Biochemist: Our starting design is a 63-residue helical minibinder against a peptidase C51 domain-containing protein.

Target sequence: MVNAPTGPMLATTRLTCQHTTWMGDARTWPSSARSAGGWTVSSQPRVPSIIVIQPGYQGCGATGHVAVVERINGDGSVYTSNWNYEFNGKGGLYTTSYGNFNTGSGVSFIWK

Starting design: DERDLREARELYRRVVEKTDNEAIRQFFQIMLTLVQKTSSPKSRKDMVATLREEYDRVEAANQ

Predicted starting complex, target first:
């Protein structure tokens, strides 16, 4: 272990994962919810809840996708409200749009 | 209760004024939507408490 030449020796060693925030990429939200406590993370849909879709599933990019589940459809898919997401040429940057996603692989639901 | 919804909206407004970070803005937008859709007063209050804690972190980072 190398001694610091000046200042408090411990200041630099405590910066690490201590500042965990729930405000990273969508793909990390299930892990963040588990760490925060008081939130349920489940593979089963619920209304209302946050849906998280992992990269590579349902056309989602490298950061994943989050939205709010508005209802569970009769076929088991979920109808969602989305921020900055385009469905059939509607929605997009800085707008809310609505669309369906499937449950299953790569999908988690978060609620309190 | 409208008080919790009002606070969630205000926290979102303040965040947008403080940062252009899309991940941060997304968190507050999604949580505001969730608060709007939640009928349980206890759950809404707890969600708003989470928003408040995260807002304080954004403020501290901008100091």
């Amino acid at each position: 272990m190398v001694n610091a030449p000046t200042g408090p020796m411990l200041a630099t060693t405590r910066l690490t994962c201590q500042h965990t925030t729930w405000m990273g990429d969508a793909r990390t939200w299930p892990s963040s919810a588990r760490s925060a406590g008081g939130w349920t993370v489940s593979s089963q849909p619920r209304v209302p809840s946050i849906i998280v879709i992992q990269p590579g599933y349902q056309g989602c990019g490298a950061t994943g996708h989050v939205a709010v589940v508005e209802r569970i459809n009769g076929d088991g898919s979920v109808y969602t409200s989305n921020w900055n997401y385009e469905f059939n040429g509607k929605g997009g940057l800085y707008t809310t749009s609505y669309g369906n996603f499937n449950t299953g692989s790569g999908v988690s639901f978060i609620w309190k | 209760d409208e008080r919790d919804l009002r606070e969630a909206r205000e926290l979102y407004r303040r965040v947008v004024e403080k940062t252009d970070n899309e991940a941060i803005r997304q968190f507050f937008q999604i949580m505001l939507t969730l608060v709007q859709k939640t009928s349980s007063p206890k759950s809404r209050k707890d969600m708003v408490a989470t928003l408040r804690e995260e807002y304080d972190r954004v403020e501290a980072a901008n100091q």

How does it sit?

Structural biologist: Every structure and effect here comes from comparing computed models, not from measurement. The binder's second helix lays Phe27, Ile30, Met31 and Leu34 on a hydrophobic target surface that includes Trp22, Met23, Trp29, Trp39 and Ile50. Binder Lys37 forms a salt bridge with target Glu70, and the third helix reaches target His19, Met23 and Lys112.

Biochemist: What do the binder mutations F27I and V58L do? Phe27 rests on target Trp22, Met23 and Trp29, and Val58 on that same methionine.

Structural biologist: The pair is computed to be strongly unfavorable, with no reliable binding pose. Isoleucine probably cannot cover what the flat ring does, though Leu58 may contribute.

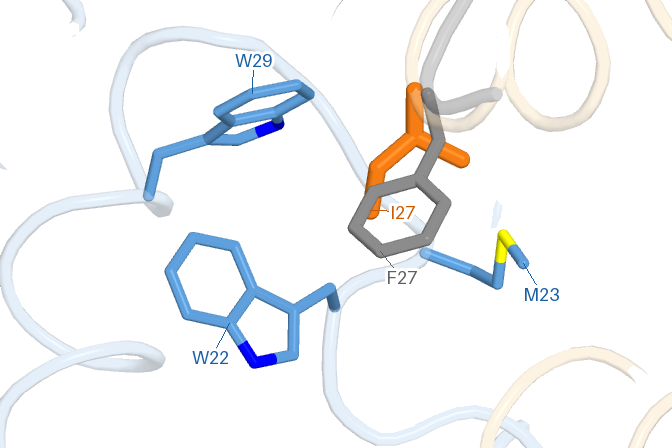
F27I beside target Trp22, Met23 and Trp29, with the old side chain gray, the new one orange and target residues blue. Here and below, any dashes link polar atoms that lie close in one sampled model; only those that persist from model to model count as bonds in the text.

Biochemist: And I24E with F27K? Ile24 also leans on target Met23.

Structural biologist: This variant is computed to be very unfavorable, and its placement becomes uncertain. Burying two charges against nonpolar side chains would likely cost more in lost hydration than it returns.

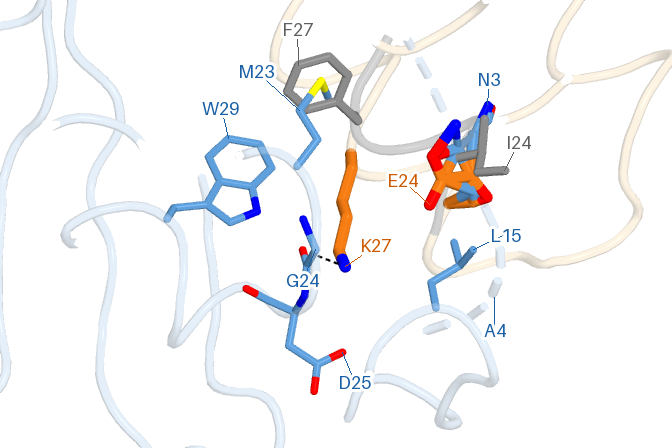
F27K and I24E near target Met23, Gly24, Asp25 and Trp29.

Biochemist: Take A23N, I24V and Q29H, where the old residues touch target Gly24, Met23 and Trp83, respectively.

Structural biologist: Together they are computed to be favorable and become the baseline. All three keep their partners, and Asn23 adds a hydrogen bond to target Asp25, while binder Phe28 loses its contact with Met23. The new bond may help, but no mutation is tested alone.

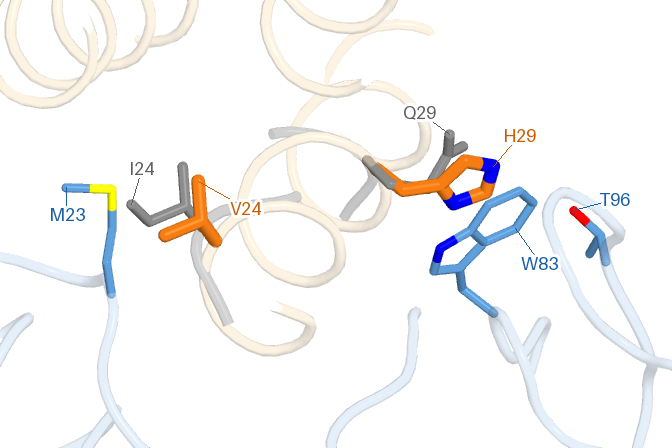
Q29H and I24V with target Met23, Trp83 and Thr96.

Biochemist: What about K37R and M47I? Lys37 meets target Pro48 and Glu70, and Met47 now touches target Trp39 and Lys112.

Structural biologist: The computed effect is favorable, so both join the baseline. Those contacts persist, salt bridge included. Binder Glu22 gains a hydrogen bond to target Tyr94, and binder Thr50 settles against target Trp39. Arginine's broad charged group or the stiffer isoleucine could be seating the helices better.

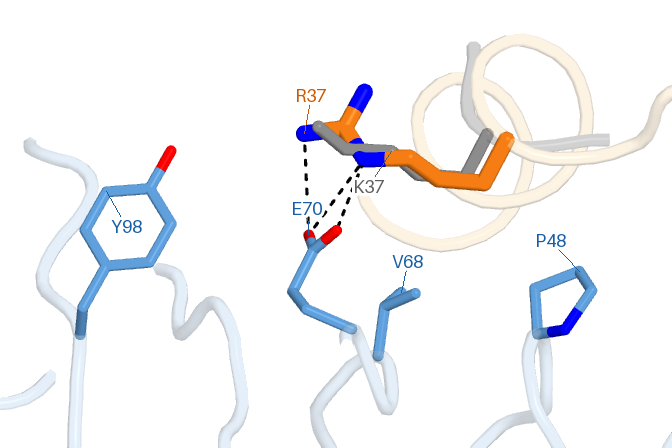
K37R among target Pro48, Val68, Glu70 and Tyr98.

Biochemist: How do I30R, E54Q and V58F fare? Ile30 nestles among target Trp29, Ile50, Val66, Ala67 and Val68, while Glu54 and Val58 flank target Met23.

Structural biologist: They are computed to be highly unfavorable, leaving no dependable pose. I suspect the long, charged arginine in that hydrophobic pocket, although the other two could share the blame.

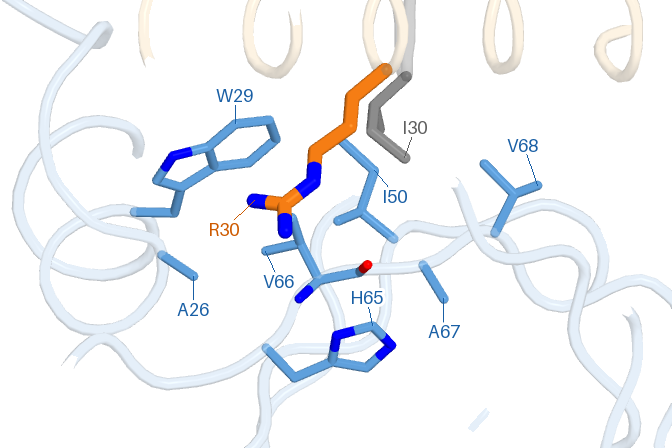
I30R, overlaid on the baseline pose, with target Trp29, Ile50, Val66, Ala67 and Val68.

Biochemist: What if E22V replaces the glutamate that hydrogen-bonds to target Tyr94?

Structural biologist: It is computed to be neutral, so the baseline stands. Valine only grazes target Trp83, Asn84 and Tyr94, while binder Gln26 picks up Trp83 and Phe28 regains Met23. The hydrogen bond seems dispensable, or the new contacts offset its loss.

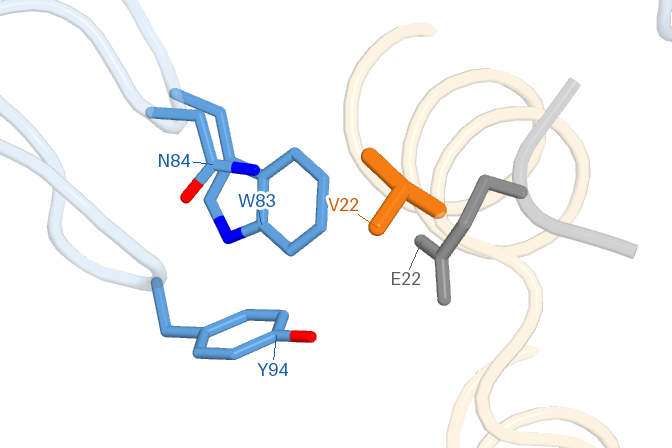
E22V next to target Trp83, Asn84 and Tyr94.

Biochemist: Consider D46E and T50V. Asp46 lies against target Lys112, and Thr50 against target Trp22 and Trp39.

Structural biologist: Little change is computed, and neither is kept. Glu46 still meets Lys112, but Val50 retains only Trp39, which binder Ile47 no longer touches. Similar charge and shape may explain the tolerance.

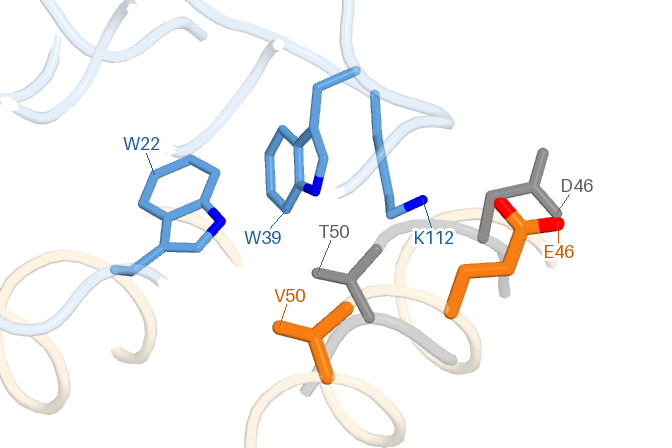
T50V and D46E with target Trp22, Trp39 and Lys112.

Biochemist: And R57Q? That arginine hydrogen-bonds to the backbone of target His19.

Structural biologist: The prediction is essentially unchanged, and Arg57 stays. Glutamine merely brushes target His19 and Met23, suggesting that the bond adds little, perhaps because water competes for it.

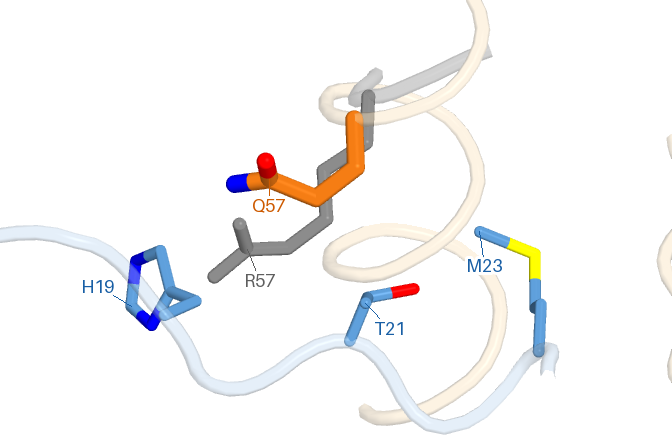
R57Q near target His19, Thr21 and Met23.

Biochemist: Suppose R57L replaces that arginine, alongside H29R at the histidine resting on target Trp83.

Structural biologist: This too is computed to be neutral and is set aside. Arg29 keeps Trp83 and hydrogen-bonds to target Thr96, while Leu57 skims target His19 and Thr20. Binder Phe28 regains Met23, but Ile30 loses target Ala67 and Val68, so gains and losses may cancel.

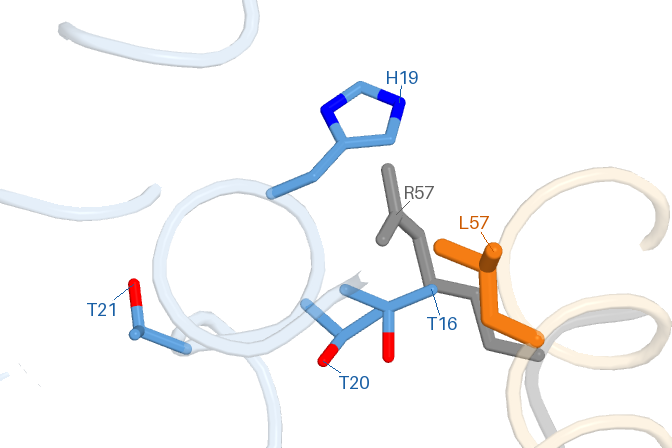
R57L beside target Thr16, His19, Thr20 and Thr21.

Biochemist: What about F27I with I30H, changing both the ring on target Trp22 and Met23 and the isoleucine in the pocket beside target Trp29?

Structural biologist: The combination is computed to be severely unfavorable, and no convincing pose emerges. Losing the ring while putting a polar imidazole in the pocket plausibly disrupts two neighboring anchors.

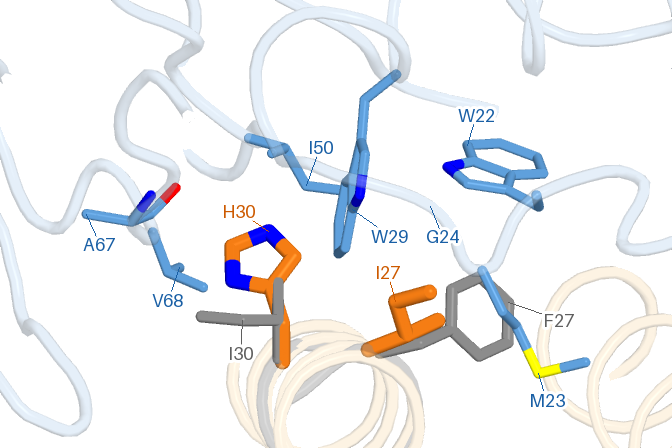
I30H and F27I, overlaid on the baseline pose, with target Trp22, Met23, Trp29, Ile50 and Val68.

Biochemist: How about H29Q and T38V? His29 sits on target Trp83, and Thr38, in a binder loop, hardly reaches target Pro48.

Structural biologist: Their computed effect is strongly unfavorable, with no trustworthy placement. The contacts don't explain it, since the starting design accommodates Gln29. Perhaps the loop needs the threonine hydroxyl to hold its shape.

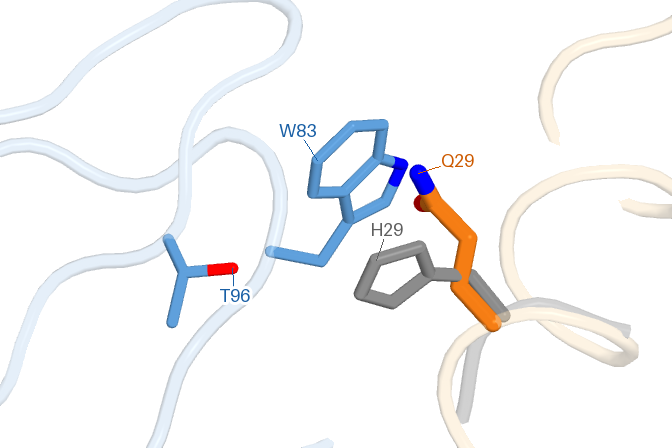
H29Q, overlaid on the baseline pose, with target Trp83 and Thr96.

Biochemist: And I30Q with E54D, at the pocket isoleucine and the glutamate on target Met23?

Structural biologist: That variant is computed to be very unfavorable and has no well-defined pose. An amide would probably lack hydrogen-bond partners in the pocket, though Asp54 cannot be cleared.

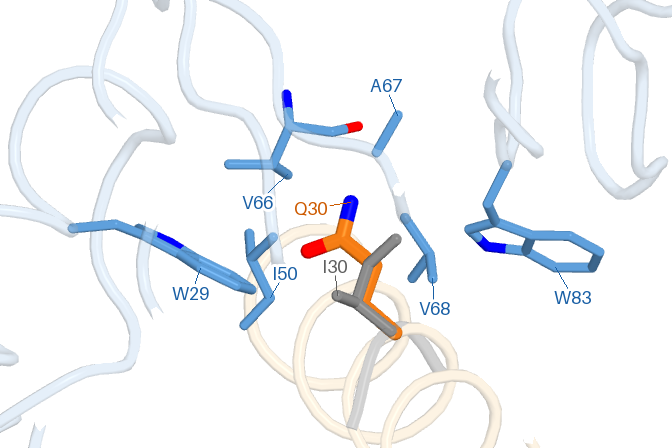
I30Q, overlaid on the baseline pose, with target Trp29, Ile50, Val66, Ala67 and Val68.

Biochemist: What happens when F27I comes with T38G, removing the ring on the target tryptophans and the loop side chain near target Pro48?

Structural biologist: The result is computed to be strongly unfavorable, though a pose survives. Ile27 touches target Trp22 and Trp29 but misses Met23, and Gly38 makes no lasting contact. Binder Met31 loses target Ile50, binder Thr50 loses Trp22, and Val58 loses Met23. The smaller side chain, a looser loop or both may unsettle the interface.

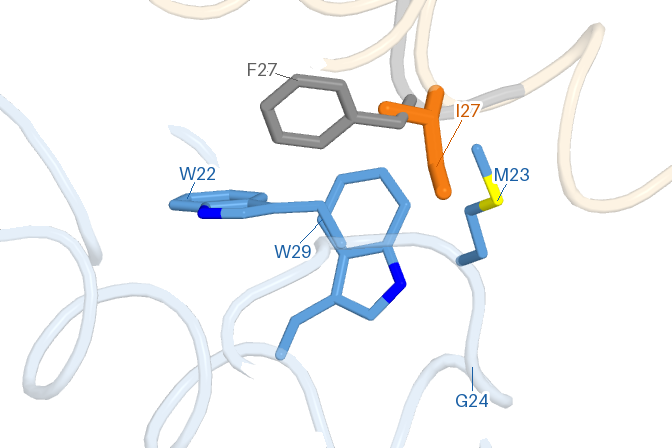
F27I with target Trp22, Met23, Gly24 and Trp29.

Biochemist: Take Q26H, I30M and D46E. Gln26 touches target Val66, Ile30 fills its pocket, and Asp46 meets target Lys112.

Structural biologist: They are computed to be unfavorable, though less so than the other variants at position 30. Met30 keeps the pocket contacts except target Ile50. His26 trades Val66 for target Trp83, Glu46 stays on Lys112, and Phe28 regains Met23. Methionine likely suits the pocket's chemistry without matching its shape, but His26 may also cost something.

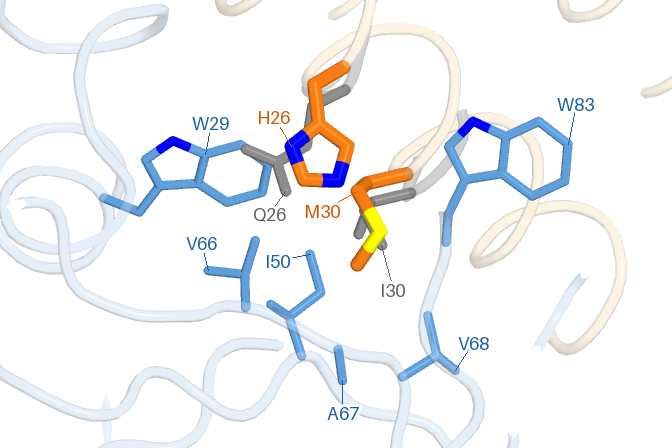
I30M and Q26H with target Trp29, Ile50, Val66, Val68 and Trp83.

Biochemist: What does E54G do alone, at the glutamate lying against target Met23?

Structural biologist: It is computed to be favorable and enters the baseline. Glycine scarcely touches Met23, binder Glu22 loses its bond to Tyr94, and Ile47 leaves Lys112, so the contacts offer no explanation. Removing a charged side chain beside the methionine may outweigh glycine's usual cost in a helix.

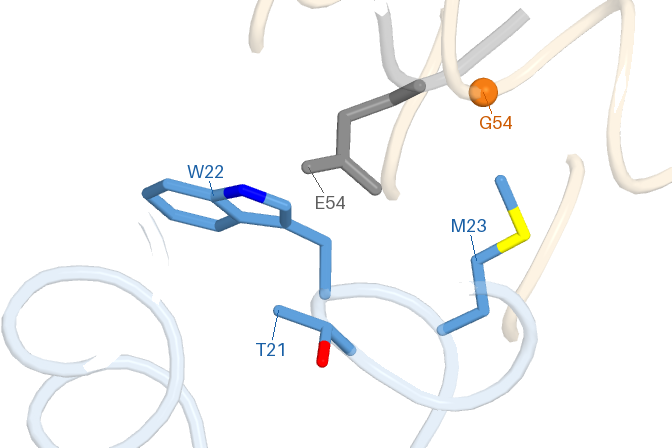
E54G beside target Thr21, Trp22 and Met23.

Biochemist: And R3A, in the first helix, where arginine has no persistent target contact?

Structural biologist: The computed effect is negligible, and it is not adopted. Alanine makes no steady contact either, presumably because it sits too far away.

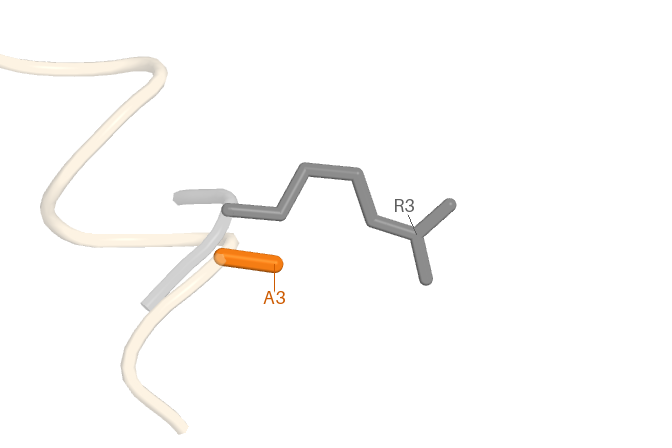
R3A, with no target residue close enough to draw.

Biochemist: What about Y12F and N23H? Tyr12 grazes target Trp83, while Asn23 touches target Gly24 and hydrogen-bonds to Asp25.

Structural biologist: They are computed to be neutral, leaving the baseline in place. Phe12 rests on target Tyr94. His23 contacts target Met23, Gly24 and Asp25, keeping the Asp25 bond and adding one to the Met23 backbone. Extra contacts at this rim apparently bring no net gain.

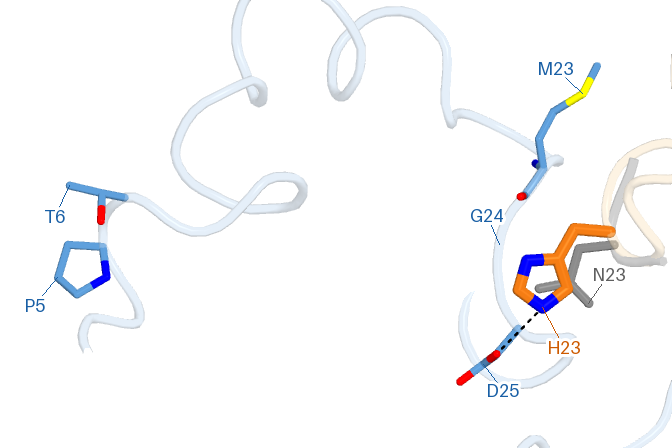
N23H with target Met23, Gly24 and Asp25.

Biochemist: And D4Y, at an aspartate that doesn't engage the target?

Structural biologist: No real difference is computed, so Asp4 remains. Tyrosine also finds no lasting partner, probably being out of reach.

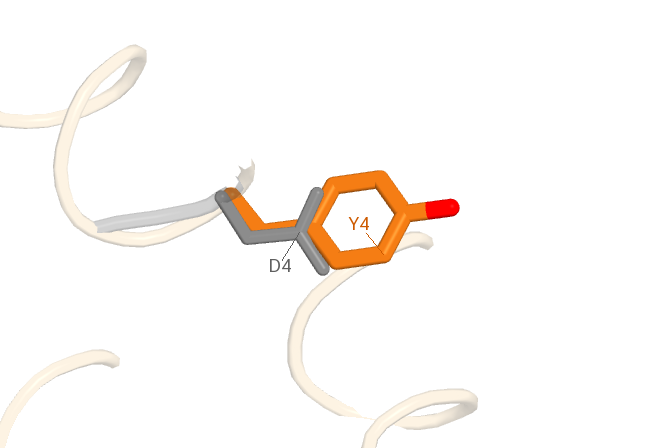
D4Y, with no target residue near enough to show.

Biochemist: Which design comes out best, then?

Structural biologist: The one carrying A23N, I24V, Q29H, K37R, M47I and E54G. It is computed to be far more favorable than the start, with a confidently predicted interface.

Final design: DERDLREARELYRRVVEKTDNENVRQFFHIMLTLVQRTSSPKSRKDIVATLREGYDRVEAANQ

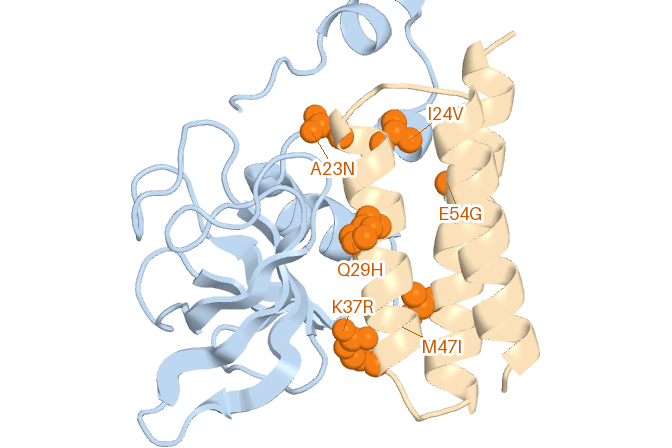
The whole final complex, with the target pale blue, the binder pale orange and side chains that differ from the start as orange spheres.

Biochemist: What does this target want from a binder?

Structural biologist: The predictions favor a hydrophobic face on the second helix: aromatic Phe27 on target Trp22, Met23 and Trp29, and branched Ile30 in the pocket by target Ile50 and Val68. Binder Met31 and Leu34, never varied, extend that face over target Trp39. Around it, the preferred design has a hydrogen-bond donor at binder position 23 for target Asp25, histidine at 29 on target Trp83, a positive charge at 37 for target Glu70, and isoleucine at 47 on Trp39. Glycine is favored over glutamate at 54, while positions 3, 4, 22 and 57 look tolerant. The models argue against charged or polar residues at 27 and 30, shrinking Phe27, or replacing Thr38, although each of those warnings rests on variants with several mutations.